Case Study: A Nanobody on the Se/S Carrier Protein-like Domain of Thermanaerovibrio

The target is a putative Se/S carrier protein-like domain-containing protein from Thermanaerovibrio, and the binder is a nanobody. Residues are numbered sequentially along each chain shown.

Target sequence: MAGWVYCLFESASEGMMLHRRLREVGLEHHICPSPRHLTESCGIALKMSGELVERALEAASELKLRVRVVESN

Starting nanobody sequence: QVQLQESGGGLVQAGGSLRLSCAASGGTLSTYNVGWFRQAPGKEREFVAASRSIGGSTYYADSVRGRFTISRDNAKNTVYLEMNSLKPEDTAVYYCAAARGVSDDLSDLDFYAFWGQGTQVTVSS

Backbone model:
Amino acid sequence: MAGWVYCLFESASEGMMLHRRLREVGLEHHICPSPRHLTESCGIALKMSGELVERALEAASELKLRVRVVESN
Amino acid sequence: QVQLQESGGGLVQAGGSLRLSCAASGGTLSTYNVGWFRQAPGKEREFVAASRSIGGSTYYADSVRGRFTISRDNAKNTVYLEMNSLKPEDTAVYYCAAARGVSDDLSDLDFYAFWGQGTQVTVSS
């Protein structure tokens, strides 16, 4: 599970909700354009280390967000 | 990336039992939500059971609740579907599917990124 992942959302507002929560808890991540080869997502993604994904998903679960995770390799 | 392989299907009489296995390679299945789906000839693929990666909650279609049990063996990187009290209506190809993420609806096929090839279960009357 080393490497980078993208968290993908159905809408930009959901992505920004998670972004704000992760900033509040100090979890390192970056807002970036969704990778173009990943269909079915809105135009933004959160990029983070694979080590942090479970913590990010716990935060997303608390916010009742739908998030898909894709590994960049 | 993660690759899934189902096994354990076969022919069984009504009332019988089978255990299906979904073994993963190329990734650690304990961090994935795993679902079992099935497809009978001429029908749409339908939800059977799922195990959530976070919290470990399990969910079942009404048609299988009380008869099927989903479980995990993280040491073997495998998820199981124990099927008891089988009925002819359970005859189908069974698929396991996996996705990392969070969803309030694990029965949604579109949530899952990785799919196995399927294993046939045939229940004779």
């Amino acid at each position: 599970m080393a490497g980078w992942v993208y968290c993908l959302f159905e809408s930009a507002s959901e992505g920004m909700m998670l972004h704000r929560r992760l900033r509040e808890v100090g979890l390192e991540h970056h807002i970036c354009p969704s990778p173009r080869h990943l269909t079915e997502s809105c135009g933004i993604a959160l990029k983070m280390s694979g080590e942090l994904v479970e913590r990010a998903l716990e935060a997303a679960s608390e916010l009742k967000l739908r998030v898909r995770v894709v590994e960049s390799n | 990336q993660v690759q899934l392989q189902e096994s354990g299907g076969g022919l069984v009489q009504a009332g019988g039992s089978l255990r299906l296995s979904c073994a993963a390679s190329g990734g650690t299945l304990s961090t994935y939500n795993v679902g079992w789906f099935r497809q009978a000839p001429g029908k749409e693929r339908e939800f059977v059971a799922a195990s959530r990666s976070i919290g470990g909650s399990t969910y079942y279609a009404d048609s299988v609740r009380g008869r099927f049990t989903i479980s995990r063996d993280n040491a073997k990187n495998t998820v199981y579907l124990e099927m008891n009290s089988l009925k002819p209506e359970d005859t189908a190809v069974y698929y396991c599917a996996a996705a990392r993420g969070v969803s309030d609806d694990l029965s949604d096929l579109d949530f899952y990124a990785f799919w196995g090839q399927g294993t046939q279960v045939t229940v004779s009357s």

Every structure and every outcome described here is computed; none has been measured in an experiment.

The first variant carries three substitutions in the nanobody's third CDR loop: V102→W, D105→R and F111→W. In the starting design, V102 packs against L57 on a target helix and pairs backbone to backbone with V67 on a strand. D105 has no steady contact with the target, and F111 lies against R66 and R68. The combination is predicted to be helpful, by a plain margin, and becomes the running best. W102 keeps the backbone pairing with V67 but now packs on S61, K64 and L65. R105 makes only slight contact with R66, while W111 stays on R66 and R68. The larger aromatic surface at 102 probably contributes, though the three changes are not separated.

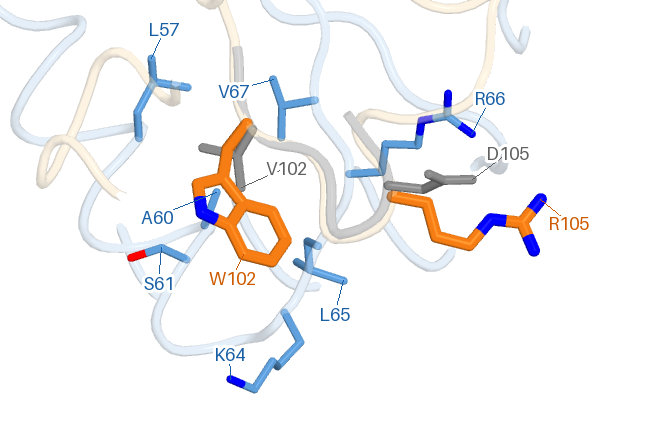
Close-up of V102W and D105R, with the old side chains in gray, the new ones in orange and target residues including L57, S61, K64, L65 and R66 in blue. In every panel, a dashed line is a polar contact in that particular model; a bond that most other predictions lack is treated as absent in the text.

The second variant changes two neighbors, W102→V and S103→F. W102 covers S61, K64 and L65 and pairs with V67; S103 hydrogen-bonds to R66 and packs against it. The calculation strongly disfavors the pair, so the running best stands. The model no longer gives a trustworthy placement, and new contacts cannot be read. Valine at 102 was accommodated in the starting design, so it may not be the whole problem; phenylalanine also removes the hydroxyl that serine offers beside R66.

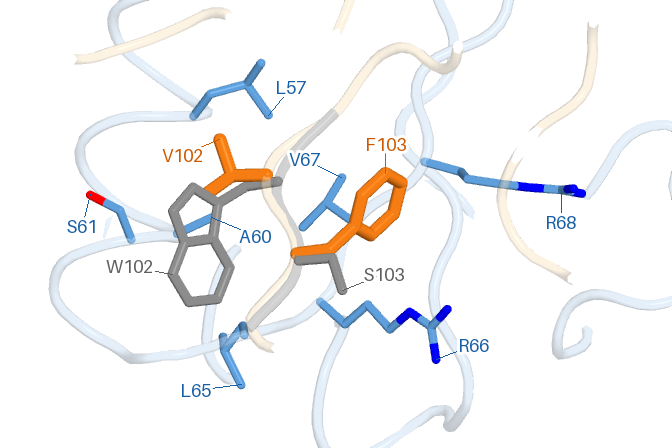
Close-up of W102V and S103F, laid onto the earlier design's pose, near S61, L65, R66 and V67.

Next come G101→Y and W111→Y. G101 only grazes the target, near L57, V67, R68 and V69, while W111 packs on the arginines R66 and R68. Together the substitutions are predicted to be very harmful and are not kept. No reliable arrangement of the complex emerges. Glycine has no side chain, so a likely difficulty is the bulk that tyrosine adds where the loop already runs close to the target.

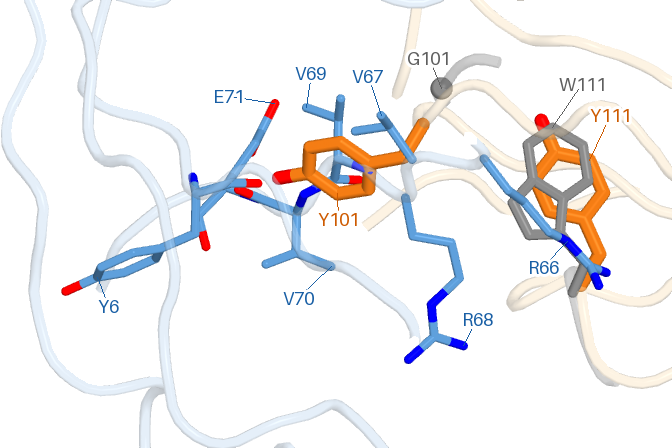
Close-up of G101Y and W111Y, laid onto the earlier design's pose, near R66, V67, R68 and V69.

Another variant combines W102→S, D108→W and W111→E. W102 and W111 hold the contacts already described, and D108 packs on R66 and forms a salt bridge with it. The outcome is a large predicted loss, and all three changes are dropped. The modelled complex is too uncertain to show what the new residues touch. Two broad aromatic surfaces disappear at once, and tryptophan at 108 cannot replace aspartate's negative charge opposite R66; either could matter.

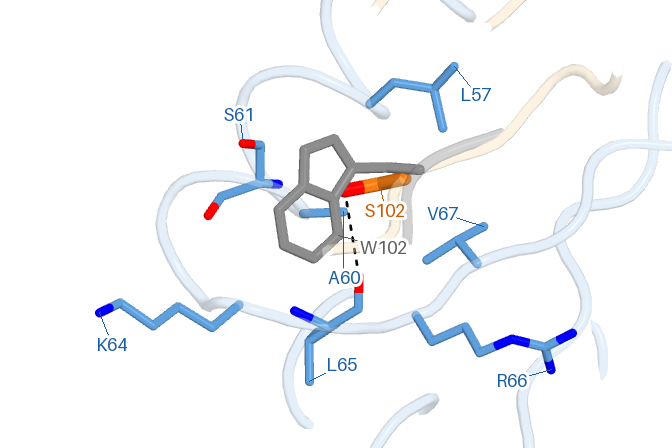
Close-up of W102S near L57, S61, K64, L65 and V67.

The following variant pairs T31→R, in the first CDR loop, with R100→Y in the third. T31 has no steady contact with the target. R100 packs on V69 and pairs with its backbone. This variant is favored by the calculation, plainly so, and replaces the running best. R31 now forms a salt bridge with the target's E71, and Y100 retains the backbone pairing with V69 while packing on both V53 and V69. Positive charge opposite a glutamate, and an aromatic ring against two valines, are both sensible chemistry, but their shares of the gain are unknown.

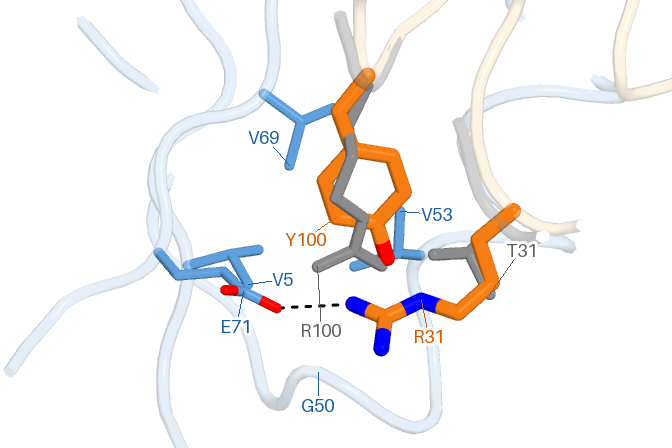
Close-up of R100Y and T31R near V53, V69 and E71.

W102→Y and S103→W are then introduced together. W102 packs on S61, K64 and L65 and pairs with V67; S103 both hydrogen-bonds to R66 and packs on it. The variant is predicted to be harmful, though less severely than the earlier failures, and the running best remains. Y102 reproduces all the contacts of W102. W103 still packs on R66 but without the hydrogen bond. Elsewhere, I54 gains packing on E54, while R105 loses its salt bridge with E10 and moves away from the like charge of R66. The missing polar and charged links to R66 and E10 may account for the decline.

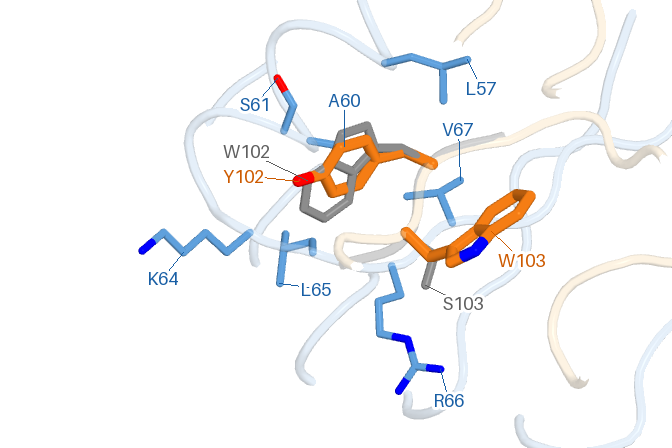
Close-up of W102Y and S103W near S61, K64, L65 and R66.

Two smaller regions are altered in the variant with R31→Y and S103→A. R31 holds its salt bridge with E71, and S103 its hydrogen bond and packing on R66. The calculation disfavors this variant heavily, so neither change is carried forward. The predicted complex loses its definition. Tyrosine lacks arginine's positive charge and alanine lacks serine's hydroxyl, so both lost interactions are plausible causes.

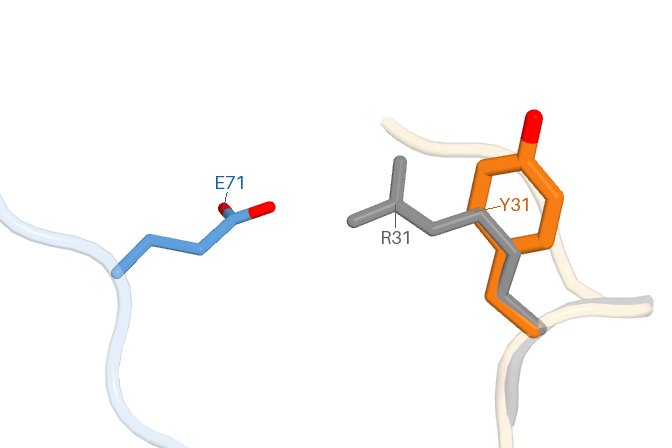
Close-up of R31Y, laid onto the earlier design's pose, near E71.

The next variant has G101→W and W111→E. G101 lightly approaches L57, V67 and V69; W111 packs on R66 and R68. This too is predicted to be very harmful, leaving the running best unchanged. The model offers no dependable view of the altered interface. Glutamate could in principle attract the two arginines, yet that possibility does not rescue the variant. The large ring introduced at 101 may simply not fit.

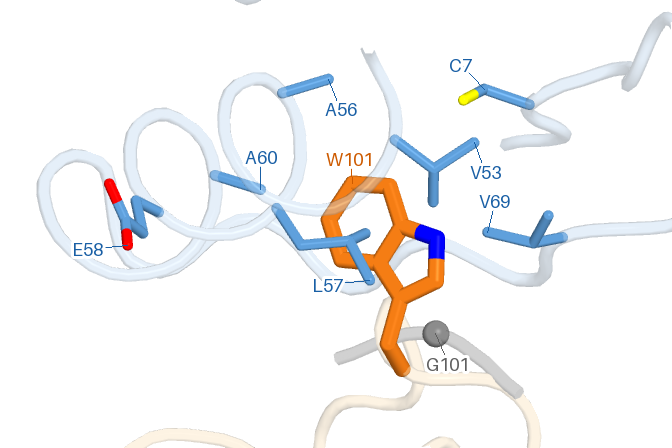
Close-up of G101W, laid onto the earlier design's pose, near V53, L57 and V69.

Three third-loop positions change at once in G101→M, W102→I and W111→Y. The residues replaced are the glycine close to L57, V67 and V69, the tryptophan on S61, K64 and L65, and the tryptophan on R66 and R68. The result is strongly disfavored, and the earlier sequence is retained. Binding geometry can no longer be assigned with confidence. Methionine adds bulk at 101 while isoleucine and tyrosine offer less surface than the tryptophans they replace, but the variant cannot say which change is most costly.

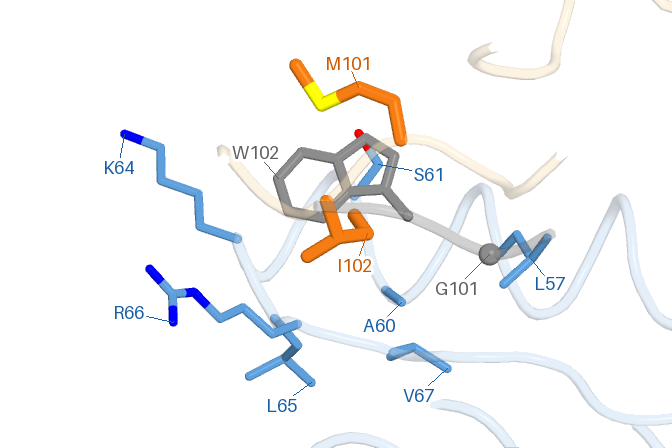
Close-up of W102I and G101M near L57, S61, K64 and L65.

G101→E is now combined with R105→N. The glycine has only its light contacts with L57, V67 and V69. R105 forms a salt bridge with E10 and packs on R66, despite the like charge there. The pair is predicted to do great harm and is rejected. The placement of the binder becomes unclear. Asparagine is neutral and cannot keep the charge pairing with E10, while glutamate puts a charged side chain where there was none.

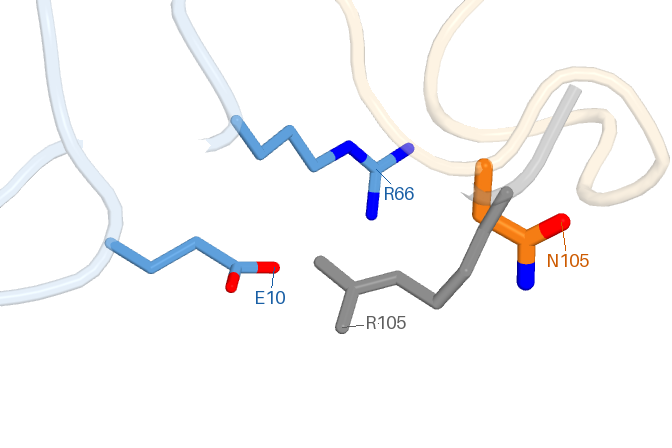
Close-up of R105N, laid onto the earlier design's pose, near E10 and R66.

In the variant with R31→I and S103→G, the arginine starts with its salt bridge to E71 and the serine with its hydrogen bond and packing on R66. A large loss is predicted, and the running best is kept. No pose is firm enough to interpret. Isoleucine is uncharged and glycine has no side chain at all, so neither can restore the polar contact it replaces.

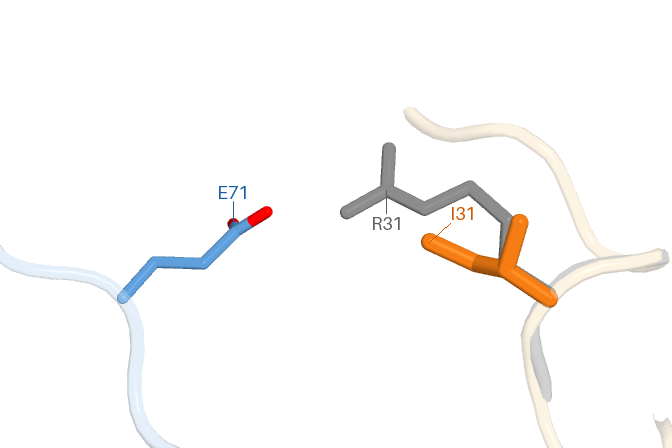
Close-up of R31I, laid onto the earlier design's pose, near E71.

The second CDR loop enters with I54→L, accompanied by Y100→T. I54 packs on L57; Y100 packs on V53 and V69 and pairs with the backbone of V69. The calculation sets this variant far below the running best, which therefore continues. The interface cannot be modelled reliably. Leucine is a close relative of isoleucine, so the loss of the aromatic ring at 100 looks the likelier burden, although the two effects are not isolated.

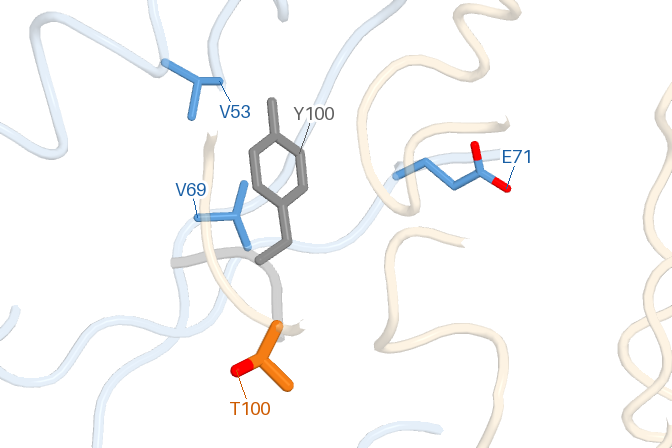
Close-up of Y100T near V53, V69 and E71.

A different pair, I54→M and G101→D, again touches the contact with L57 and the glycine near L57, V67 and V69. It is predicted to be severely harmful and goes no further. The computed structure leaves the binder's position in doubt. Aspartate brings a charge close to nonpolar target residues, a reasonable suspect; methionine's part is unresolved.

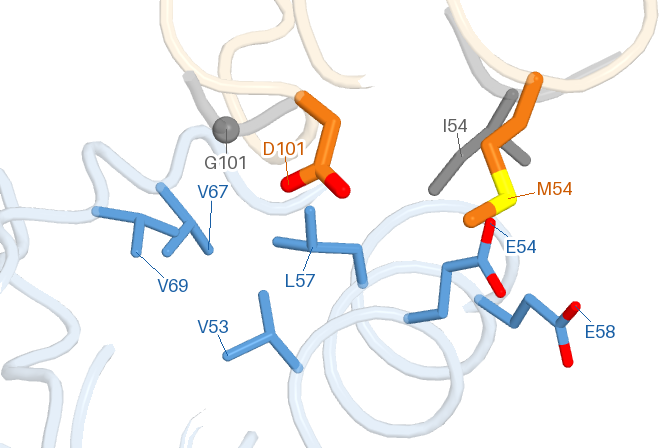
Close-up of G101D and I54M, laid onto the earlier design's pose, near L57, V67 and V69.

Y100→F and G101→N follow. Y100 packs on V53 and V69 and shares a backbone pairing with V69, while G101 sits lightly against L57, V67 and V69. The calculation disfavors the combination by a wide margin, and the running best is unchanged. Once more, the new contacts remain unknown. Phenylalanine keeps the aromatic ring, and no contact of tyrosine's hydroxyl is recorded, so the contacts do not explain a penalty at 100. The added side chain at 101 is the more readily explained change.

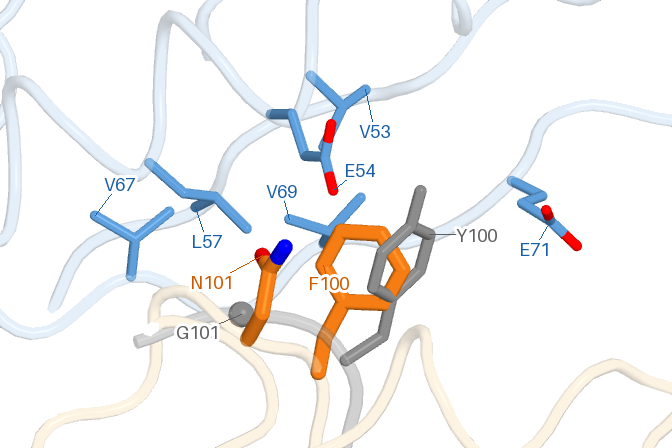
Close-up of Y100F and G101N, laid onto the earlier design's pose, near V53, L57, V67 and V69.

W102→I and R105→Y alter the tryptophan over S61, K64 and L65 and the arginine that bridges to E10 and packs on R66. The variant is predicted to be far worse than the running best and is discarded. The complex has no well-supported arrangement. Isoleucine provides less surface than tryptophan, and tyrosine, though aromatic, lacks the positive charge that faces E10.

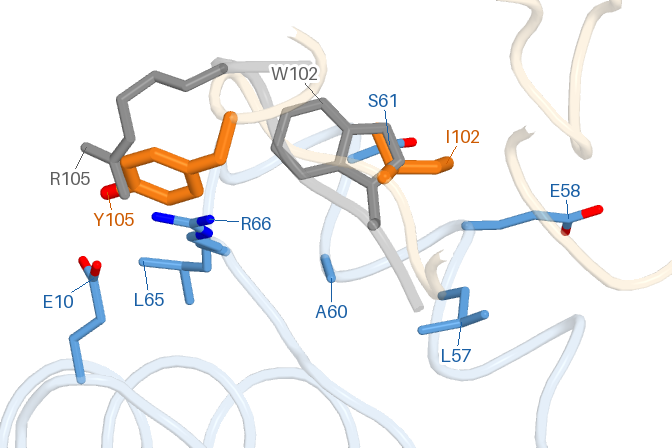
Close-up of W102I and R105Y, laid onto the earlier design's pose, near E10, S61, L65 and R66.

N33→D in the first CDR loop and R52→N in the second form another variant. Neither original residue has a steady contact with the target. The pair is predicted to be helpful, by a plain margin, and becomes the running best. D33 and N52 still do not touch the target. Elsewhere, R31 exchanges its salt bridge with E71 for one with E54, I54 also packs on E58, and the backbone of W111 gains a hydrogen bond to R68. These shifts may reflect an indirect effect within the nanobody, but the contacts do not establish how it arises.

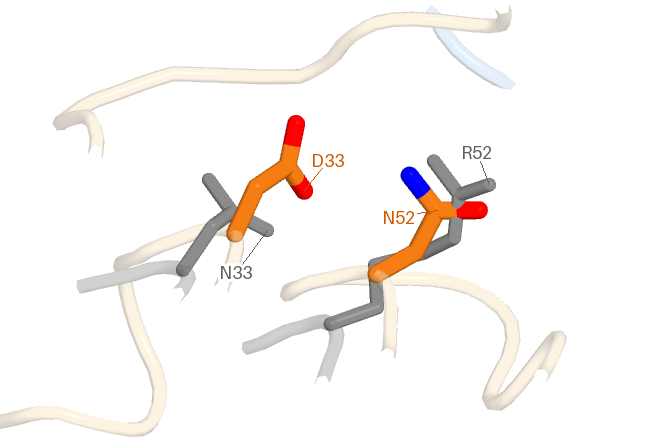
Close-up of N33D and R52N, with no target residue close enough to be drawn.

Three contact residues are replaced by R31→P, Y100→S and R105→N. R31 now bridges to E54, Y100 packs on V53 and V69, and R105 bridges to E10, packs on R66 and hydrogen-bonds to R66 through its own backbone. The variant is strongly disfavored, and none of it is retained. The model cannot settle how the partners meet. Two positive charges opposite glutamates and one aromatic ring are lost together, which offers a plausible but unseparated explanation.

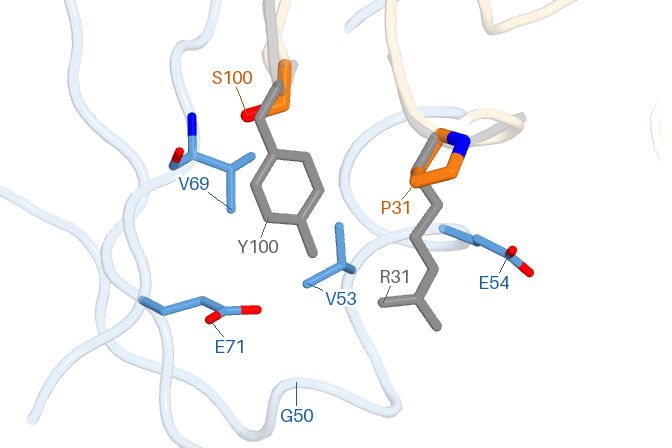
Close-up of Y100S and R31P, laid onto the earlier design's pose, near V53, E54 and V69.

R31→N, R105→Y and W111→F affect the same two arginines and a tryptophan that packs on R66, V67 and R68, with a backbone hydrogen bond to R68. Their combination is predicted to be very harmful, so the running best persists. Its interface is left undefined. Phenylalanine was present at 111 in the starting design, so it is not necessarily prohibitive; losing both charges opposite E54 and E10 is a likelier weakness.

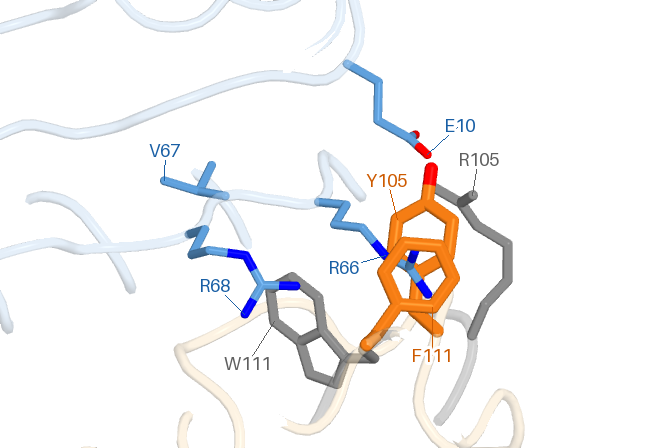
Close-up of R105Y and W111F, laid onto the earlier design's pose, near E10, R66, V67 and R68.

One variant joins W102→R with R105→P. W102 covers S61, K64 and L65 and pairs with V67; R105 holds E10 and R66 as before. The calculation disfavors it heavily, and both substitutions are dropped. Confidence in the predicted complex collapses. Arginine at 102 would place positive charge near the target's K64, and proline cannot supply the charge that pairs with E10.

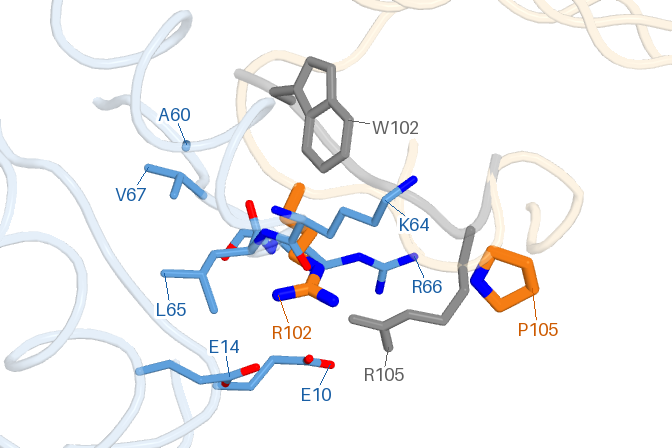
Close-up of W102R and R105P, laid onto the earlier design's pose, near E10, K64, L65 and R66.

The overall best is the variant that introduced N33→D and R52→N, which also carries T31→R, R100→Y, V102→W, D105→R and F111→W. It is predicted to be far better than the starting design, with a confidently modelled interface.

Best nanobody sequence: QVQLQESGGGLVQAGGSLRLSCAASGGTLSRYDVGWFRQAPGKEREFVAASNSIGGSTYYADSVRGRFTISRDNAKNTVYLEMNSLKPEDTAVYYCAAAYGWSDRLSDLDWYAFWGQGTQVTVSS

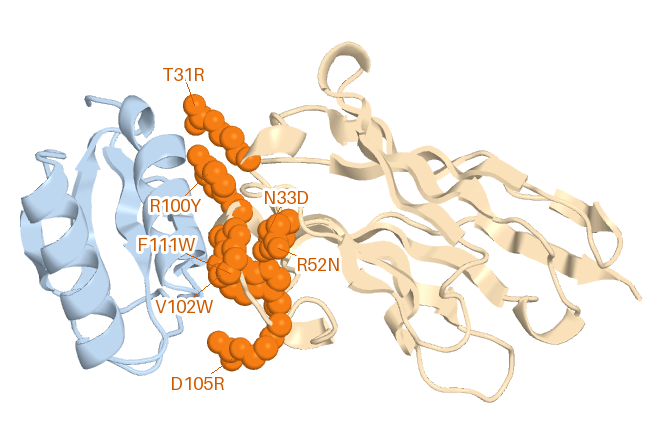
The whole final complex, with the target in pale blue, the binder in pale orange and the side chains that differ from the start shown as orange spheres.

What this target wants from a binder, according to these predictions, is a third CDR loop that combines aromatic packing with well-placed charge. Positions 100 and 102 pair with the backbones of V69 and V67. Tyrosine is favored at 100, against V53 and V69, and tryptophan at 102, over S61, K64 and L65. Tyrosine at 102 can keep the same contacts, but the smaller or charged replacements all appear in failed combinations. Tryptophan is also favored at 111, beside R66 and R68; phenylalanine is workable in the starting design.

Charge matters around that core. The predictions favor arginine at 31, facing E54 or E71, and at 105, facing E10; every neutral replacement tried at either position belongs to a strongly disfavored variant. Aspartate at 108 suits R66, though only one alternative was tried. Serine at 103 is best left alone, since larger and smaller residues alike accompany a decline. Glycine at 101 is the clearest place to avoid any side chain: six different ones all coincide with large predicted losses, albeit always alongside another change. Isoleucine at 54 fits against L57 and E58, but the evidence against leucine and methionine is tangled with other substitutions. Finally, aspartate at 33 and asparagine at 52 are favored as a pair without touching the target, a reminder that residues outside the contact surface can also deserve attention.